Target, a bacterial glutaredoxin: MKDNYIYCSDTCPFCQRAYQLLEKRGVSFKKRHVKTQNDWDEVAEKTNRNTVPQIFINGTHIGGFDDLVAADQSGKLSKILNG

Starting binder, a nanobody: QVQLVESGGGLVQAGGSLRLSCAASGNIHRIISMGWYRQTPGSQRELVATIDYAAKSDAGNTNYVDSVKGRFTISGDNAKNTVYLQMSSLKPEDTAVYYCNLLMLDYEKRAIAPYWGQGTQVTVSS

Modelled complex:
Amino acid sequence: MKDNYIYCSDTCPFCQRAYQLLEKRGVSFKKRHVKTQNDWDEVAEKTNRNTVPQIFINGTHIGGFDDLVAADQSGKLSKILNG
Amino acid sequence: QVQLVESGGGLVQAGGSLRLSCAASGNIHRIISMGWYRQTPGSQRELVATIDYAAKSDAGNTNYVDSVKGRFTISGDNAKNTVYLQMSSLKPEDTAVYYCNLLMLDYEKRAIAPYWGQGTQVTVSS
């Protein structure tokens, strides 16, 4: 079973909203705090993006906060979680 | 679109002083931190100084690389989205391209992202 995790920052309100959405859905996840340039380089390598949050569920890159909301609203998130 | 413009670089004698400025323009939402990095040919960009505004300090939390402590002072003007680097007692070893960095909370992207300037050359002659 692959880990669920979020590249995130403590100062990001959209990261907090992503946590809340996942918690509401009963999803456990790990926070990968992005603090150093090496951390930002890792985000770019894994996602081809340079922002936080970046959400991974069961090995699938969901995207940023707006992508997570869209996946939740469309039922795609539930499908990935139960599939 | 966010743009960062550095200024204030140039040629100076060892022991001299320079003041670098970096102004951020465009769709600026909330600045989390600003800072200065430097790079010499063949090396990676290295931290020089930062101001972190995420802490609950009125002046922000500053951080410096050891080699510049006591000689360089970082300061900011949040009303102008500008950060400064006052460089004193300059040494030939300080010769580098200096880059401005901005970490910003962007409400349209609903994300935090870093931004970089194009750099300004500082050359310290012996």

The site surrounds the target's Cys12, Pro13 and Phe14, taking in Thr11, Trp40, the loop bearing Thr51 and Val52, and the helix bearing Phe65 and Asp66. The nanobody, numbered sequentially along its chain, meets it mainly through CDR3. All structures and binding effects here are model predictions, and experiments might disagree. Each candidate is made from, and compared with, the best design so far, called the template.

## Candidate 1: R110H

The binder's Arg110, in CDR3, lies against the target's Phe14 and Phe65 and forms a salt bridge with Asp66. What would you predict R110H does to target engagement?

Engagement is probably stronger, and this becomes the template. His110 keeps both phenylalanine contacts, rests against Asp66 and hydrogen-bonds to it. A compact ring may suit this aromatic patch better than a long, flexible chain.

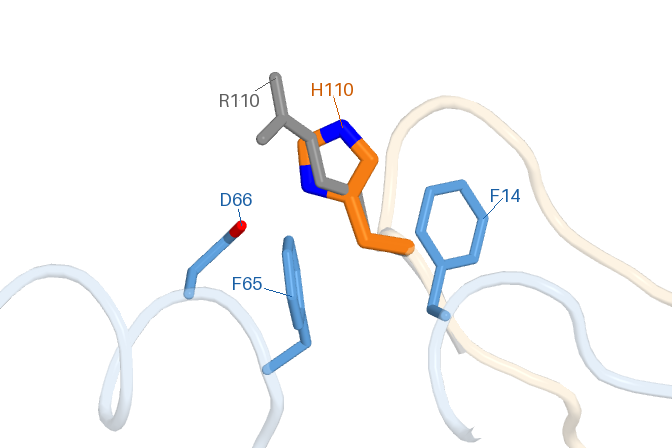
R110H beside the target's Phe14, Phe65 and Asp66, with the old side chain gray, the new one orange and target residues blue. Here and below, any dashes link polar atoms that lie close in one sampled model; the description keeps to bonds found in a majority of the models.

## Candidate 2: I112P

Ile112, in the binder's CDR3, touches the target's Cys12 and Val52, and its backbone hydrogen-bonds to that of Val52. Is I112P likely to make the binder stickier?

No, likely far less sticky, so the template stays. The model finds no reliable binding position. Proline lacks an amide hydrogen and restricts the backbone, which plausibly disrupts the pairing with Val52.

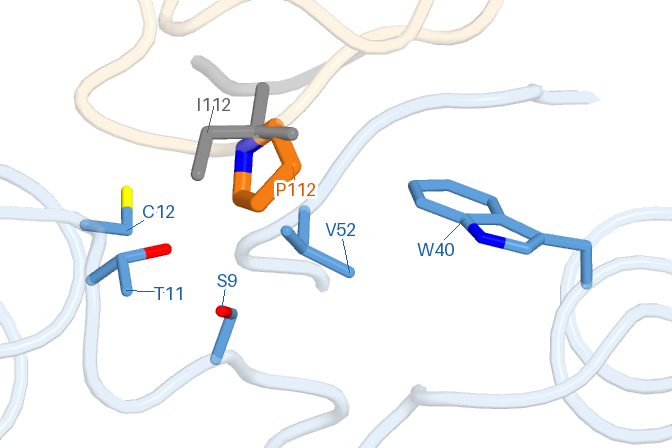
I112P laid onto the template's pose, near the target's Cys12, Trp40 and Val52.

## Candidate 3: L103F+D106P+I112L

In the binder's CDR3, Leu103 rests on the target's Trp40, Asp106 grazes Phe14, and Ile112 meets Cys12 and Val52. What does L103F+D106P+I112L do to affinity?

It greatly reduces predicted affinity and is dropped. No dependable arrangement of the complex emerges. A bulky ring or a stiffened loop could be responsible, but the three substitutions cannot be judged separately.

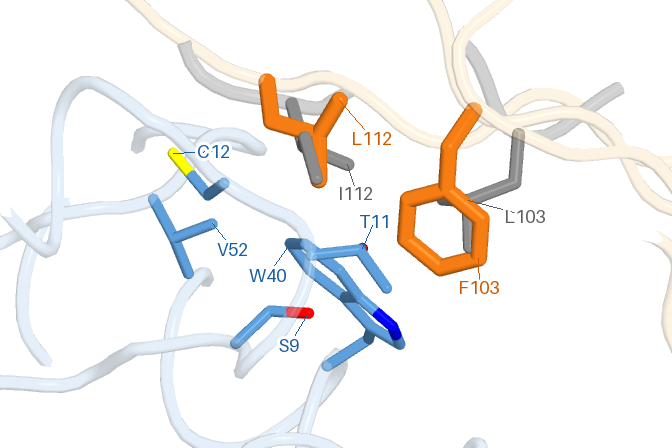
I112L and L103F near the target's Cys12, Trp40 and Val52.

## Candidate 4: L103Y+A111R+I112V

The binder's Ala111 touches the target's Thr51, while Leu103 meets Trp40 and Ile112 meets Cys12 and Val52. In what direction, if any, would L103Y+A111R+I112V move binding?

Steeply downward, the model predicts, leaving the template in place. The binder's placement becomes uncertain. Tyrosine and arginine add bulk that may crowd the interface, though no substitution can be singled out.

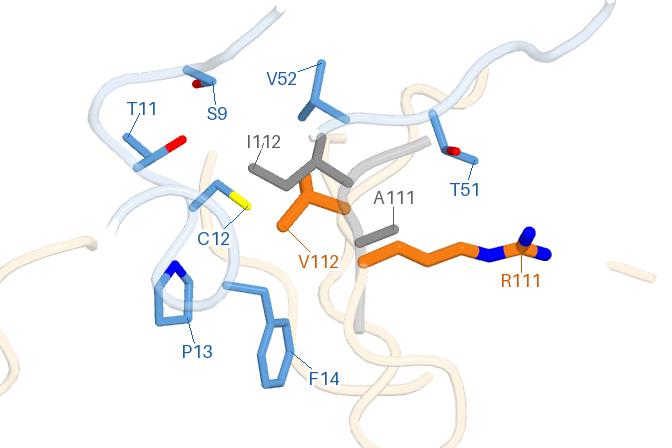
I112V and A111R near the target's Cys12, Phe14, Thr51 and Val52.

## Candidate 5: L105I

Leu105, in the binder's CDR3, sits against the target's Pro13 and Phe14. Is L105I worth making?

Probably not, as binding is predicted to fall sharply. Ile105 keeps Pro13 but loses Phe14. Branching next to the backbone may fit this spot poorly, although that lost contact hardly explains so large a drop.

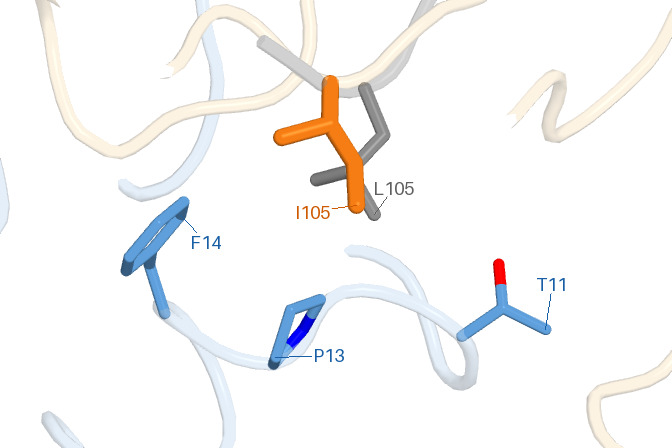
L105I beside the target's Thr11, Pro13 and Phe14.

## Candidate 6: A54V+A111D+A113L

The binder's Ala54, in CDR2, touches the target's Thr11. In CDR3, Ala111 touches Thr51, and Ala113 brushes Trp40, Asn50 and Thr51. How does A54V+A111D+A113L affect recognition of the target?

Predicted recognition suffers badly, and the candidate is set aside. The model cannot settle on a bound arrangement. Larger side chains or a partly buried charge might obstruct the approach to the Thr51 loop, but the cause is unresolved.

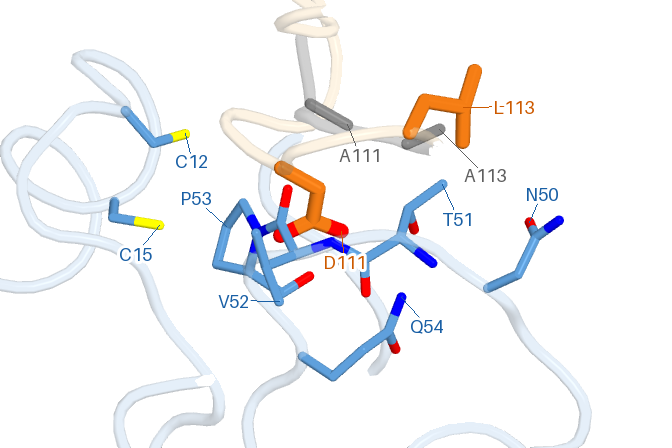
A111D and A113L laid onto the template's pose, near the target's Asn50, Thr51 and Val52.

## Candidate 7: I112V

The binder's Ile112 contacts the target's Cys12 and Val52 and pairs with the Val52 backbone. What consequence would you predict for I112V alone?

Probably weaker engagement, so isoleucine stays. Val112 retains those contacts, and the binder's framework Tyr37 gains a hydrogen bond to the backbone of the target's Lys35. The contacts do not explain the decline, though a shorter side chain may fill the space less well. Candidate 4 falls further, suggesting that its other substitutions add to the damage.

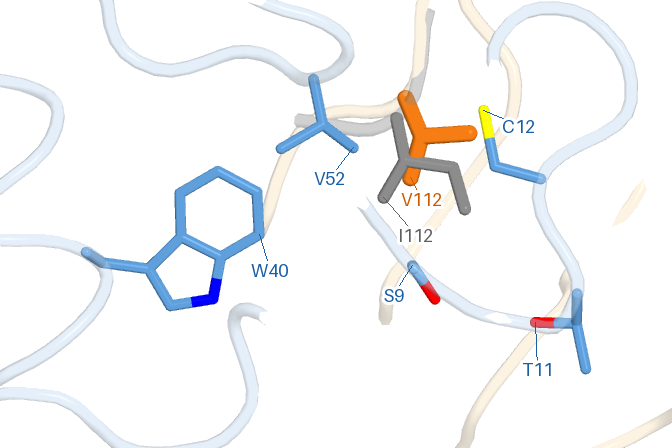
I112V among the target's Ser9, Cys12, Trp40 and Val52.

## Candidate 8: A113P

The binder's Ala113 only skims the target's Trp40, Asn50 and Thr51. Is A113P likely to make the binder stickier?

No, likely much less sticky, and the template is unchanged. No trustworthy complex is predicted. Proline may distort the backbone next to residue 112 and its bond to the target's Val52, so even a lightly touching position can matter.

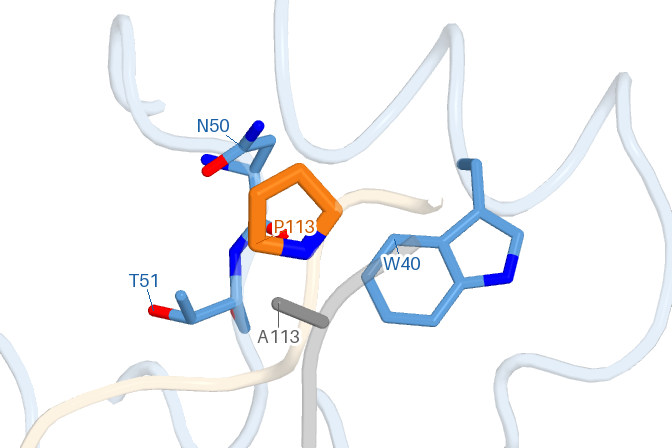
A113P laid onto the template's pose, beside the target's Trp40, Asn50 and Thr51.

## Candidate 9: A111V+I112M+P114R

Along the binder's CDR3, Ala111 meets the target's Thr51, Ile112 meets Cys12 and Val52, and Pro114 lies on Trp40. What does A111V+I112M+P114R do to affinity?

It raises predicted affinity, and all three substitutions enter the template. Val111 stays on Thr51, while Met112 keeps the earlier contacts and reaches Ser9. Arg114 still touches Trp40, hydrogen-bonds to Gln37, and bonds through its backbone to Asn50, including a backbone-to-backbone link.

Methionine's reach and the amide hydrogen gained by replacing proline may both help, but neither is tested alone. The binder's Leu105 loses the target's Phe14, so that contact appears dispensable here.

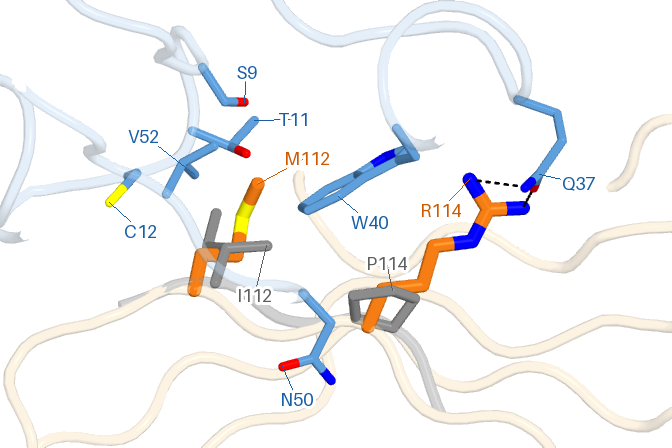
I112M and P114R with the target's Ser9, Cys12, Gln37, Trp40, Asn50 and Val52.

## Candidate 10: L103I

The binder's Leu103 leans on the target's Trp40. Which way, if at all, would L103I move binding?

Upward, by prediction, and Ile103 is carried forward. It still leans on Trp40, but now the binder's Tyr37 and Asn101 hydrogen-bond to the target's Gln37, with Tyr37 also pressing against it. The binder's Arg114 gives up one backbone bond to Asn50. The different branching may seat the binder more favorably against Gln37.

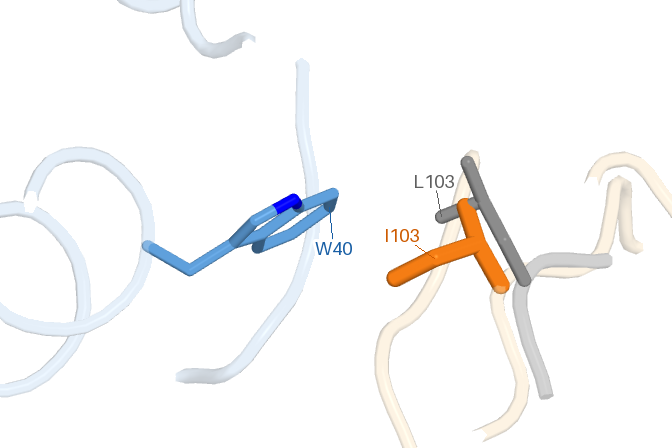
L103I beside the target's Trp40.

## Candidate 11: M112E

The binder's Met112 now touches the target's Ser9, Cys12, Trp40 and Val52 and pairs with the Val52 backbone. Is M112E worth trying?

Not for binding, where little change is expected, so methionine stays. Glu112 keeps Cys12, Val52 and the backbone bond, loses Trp40, and hydrogen-bonds to Ser9 and Thr11. Elsewhere, the binder's Ile32 settles against Thr11 and its His110 loses Phe65. Polar bonds may offset lost packing, suggesting that reach matters more here than a wholly nonpolar side chain.

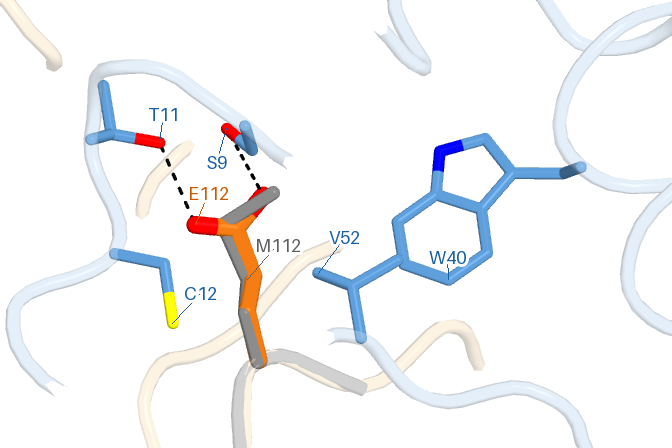
M112E among the target's Ser9, Thr11, Cys12, Trp40 and Val52.

## Candidate 12: H110Y

The binder's His110 nestles against the target's Phe14, Phe65 and Asp66, hydrogen-bonding to the last. What is the effect of H110Y on recognition?

Predicted recognition looks essentially the same, and histidine is retained. Tyr110 touches all three residues without the hydrogen bond. This suggests that ring packing, which histidine and tyrosine share, counts for more than a polar link to Asp66.

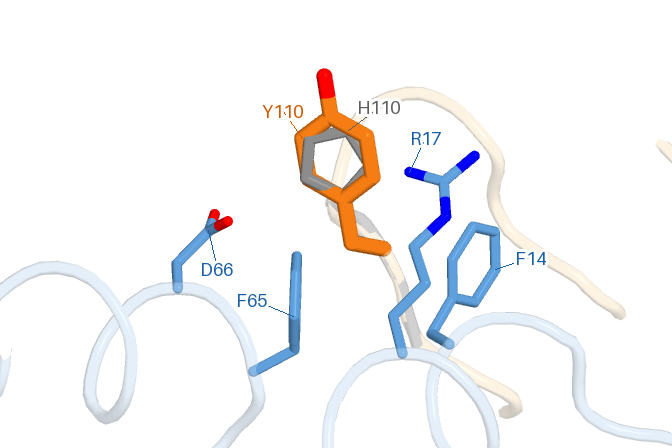
H110Y near the target's Phe14, Arg17, Phe65 and Asp66.

## Candidate 13: A54N

Ala54, in the binder's CDR2, now makes only glancing contact with the target's Thr11. What would you predict A54N does to engagement?

Probably little or nothing, and the template stands. Asn54 has no consistent contact with the target, so this peripheral position seems to contribute little.

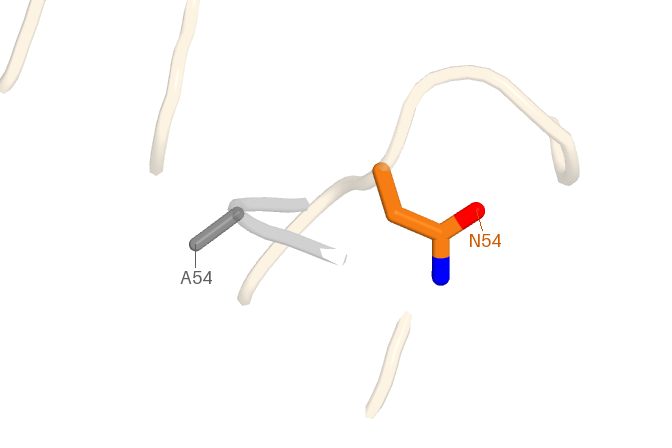
A54N with the old binder laid onto the new pose, and no target residue close enough to draw.

## Candidate 14: R114N

In the template, the binder's Arg114 lies on the target's Trp40, hydrogen-bonds to Gln37 and Asn50, pairs with the Asn50 backbone and forms a salt bridge with Asp41. Is R114N likely to make the binder stickier?

No, likely about unchanged, so arginine stays. Asn114 keeps Gln37, Trp40 and the backbone pairing, and makes another backbone bond to Asn50. The salt bridge disappears, as does the hydrogen bond from the binder's Tyr37 to the target's Gln37. The shared contacts probably matter more than the positive charge.

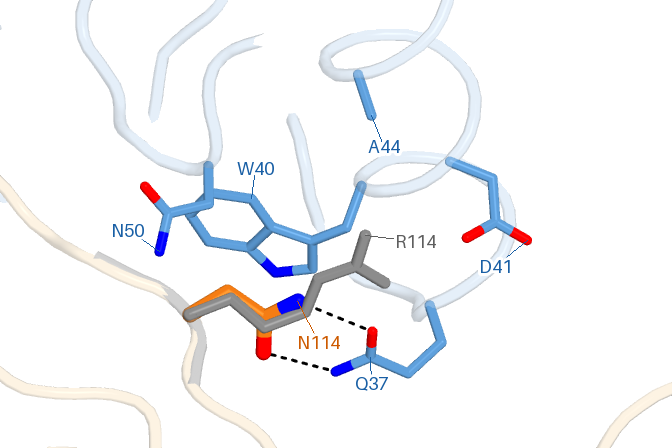
R114N with the target's Gln37, Trp40, Asp41 and Asn50.

## Candidate 15: I32L

Ile32, in the binder's CDR1, scarcely reaches the target's Thr11. What does I32L do to affinity?

It reduces predicted affinity and is not kept. Leu32 is just as marginal at Thr11. However, the binder's Tyr37 and Asn101 lose the target's Gln37, while Arg114 regains a backbone bond to Asn50. The effect looks indirect, perhaps a shift in how the binder's loops sit.

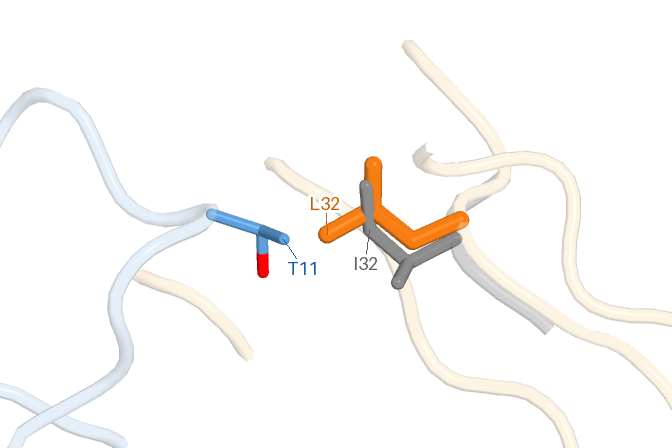
I32L near the target's Thr11.

## Candidate 16: I103Q

The binder's Ile103 sits against the target's Trp40. In what direction, if any, would I103Q move binding?

Downward, the model suggests, so isoleucine remains. Gln103 hardly reaches Trp40, and the binder's Tyr37 and Asn101 again lose the target's Gln37. A flexible polar side chain probably supports this part of the interface less well than a compact hydrophobic one.

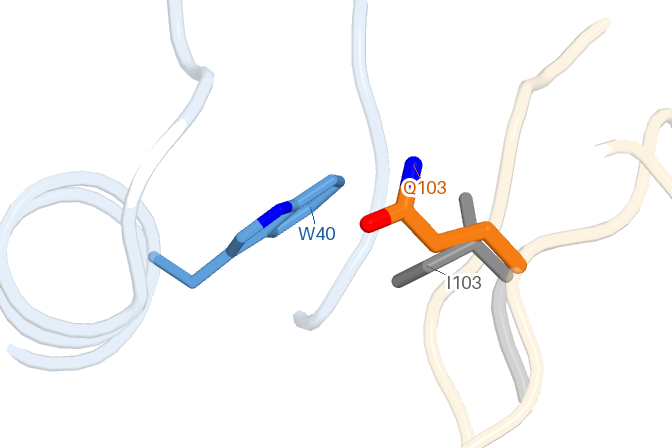
I103Q beside the target's Trp40.

## Candidate 17: Y107I

Tyr107, in the binder's CDR3, rests on the target's Phe14. Is Y107I worthwhile?

Not for binding, which is expected to stay about level, so tyrosine is kept. Ile107 only brushes Phe14, but the binder's Leu105 regains contact with that ring, which may compensate.

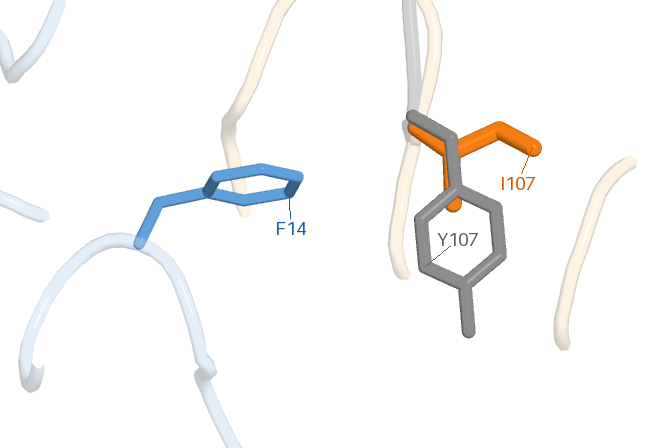
Y107I beside the target's Phe14.

## What the target wants

The best design is candidate 10, carrying L103I+R110H+A111V+I112M+P114R. It is predicted to bind far better than the starting nanobody, with a confidently modelled interface.

Its sequence is: QVQLVESGGGLVQAGGSLRLSCAASGNIHRIISMGWYRQTPGSQRELVATIDYAAKSDAGNTNYVDSVKGRFTISGDNAKNTVYLQMSSLKPEDTAVYYCNLIMLDYEKHVMARYWGQGTQVTVSS

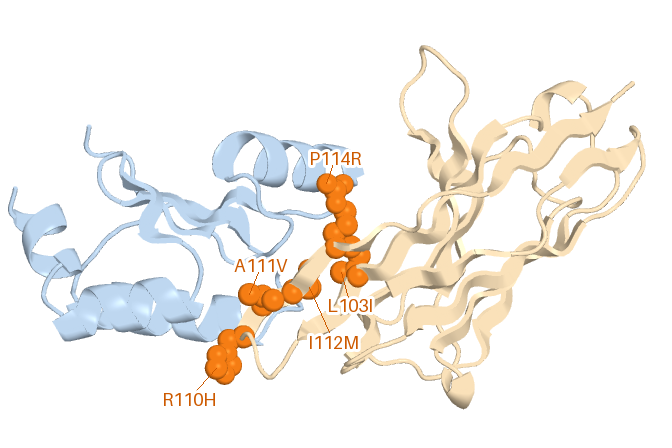
The whole final complex, with the target pale blue, the binder pale orange and side chains that differ from the start as orange spheres.

The predictions favor a CDR3 whose backbone pairs with the target's loop, binder position 112 with Val52 and 114 with Asn50. Position 112 appears to want a long side chain reaching toward Ser9, either methionine or glutamate. At 114, arginine and asparagine serve similarly, both meeting the target's Gln37 and Trp40. Between those positions alanine is retained at 113, and valine is accommodated at 111 against Thr51.

On the aromatic side, the model prefers a ring, histidine or tyrosine, at binder position 110 against the target's Phe14, Phe65 and Asp66. It favors leucine at 105 beside Pro13, while 107 accepts tyrosine or isoleucine. Isoleucine does best at 103 on Trp40 and, like Ile32, seems to help the binder's Tyr37 and Asn101 meet the target's Gln37. Salt bridges to Asp66 and Asp41 both look dispensable.

The predictions argue against proline at binder positions 112 or 113, valine at 112, isoleucine at 105, glutamine at 103 and leucine at 32. Aromatic residues at 103, charges at 111, proline at 106 and leucine at 113 also deserve caution, though they appear only in combinations, so their individual effects remain uncertain.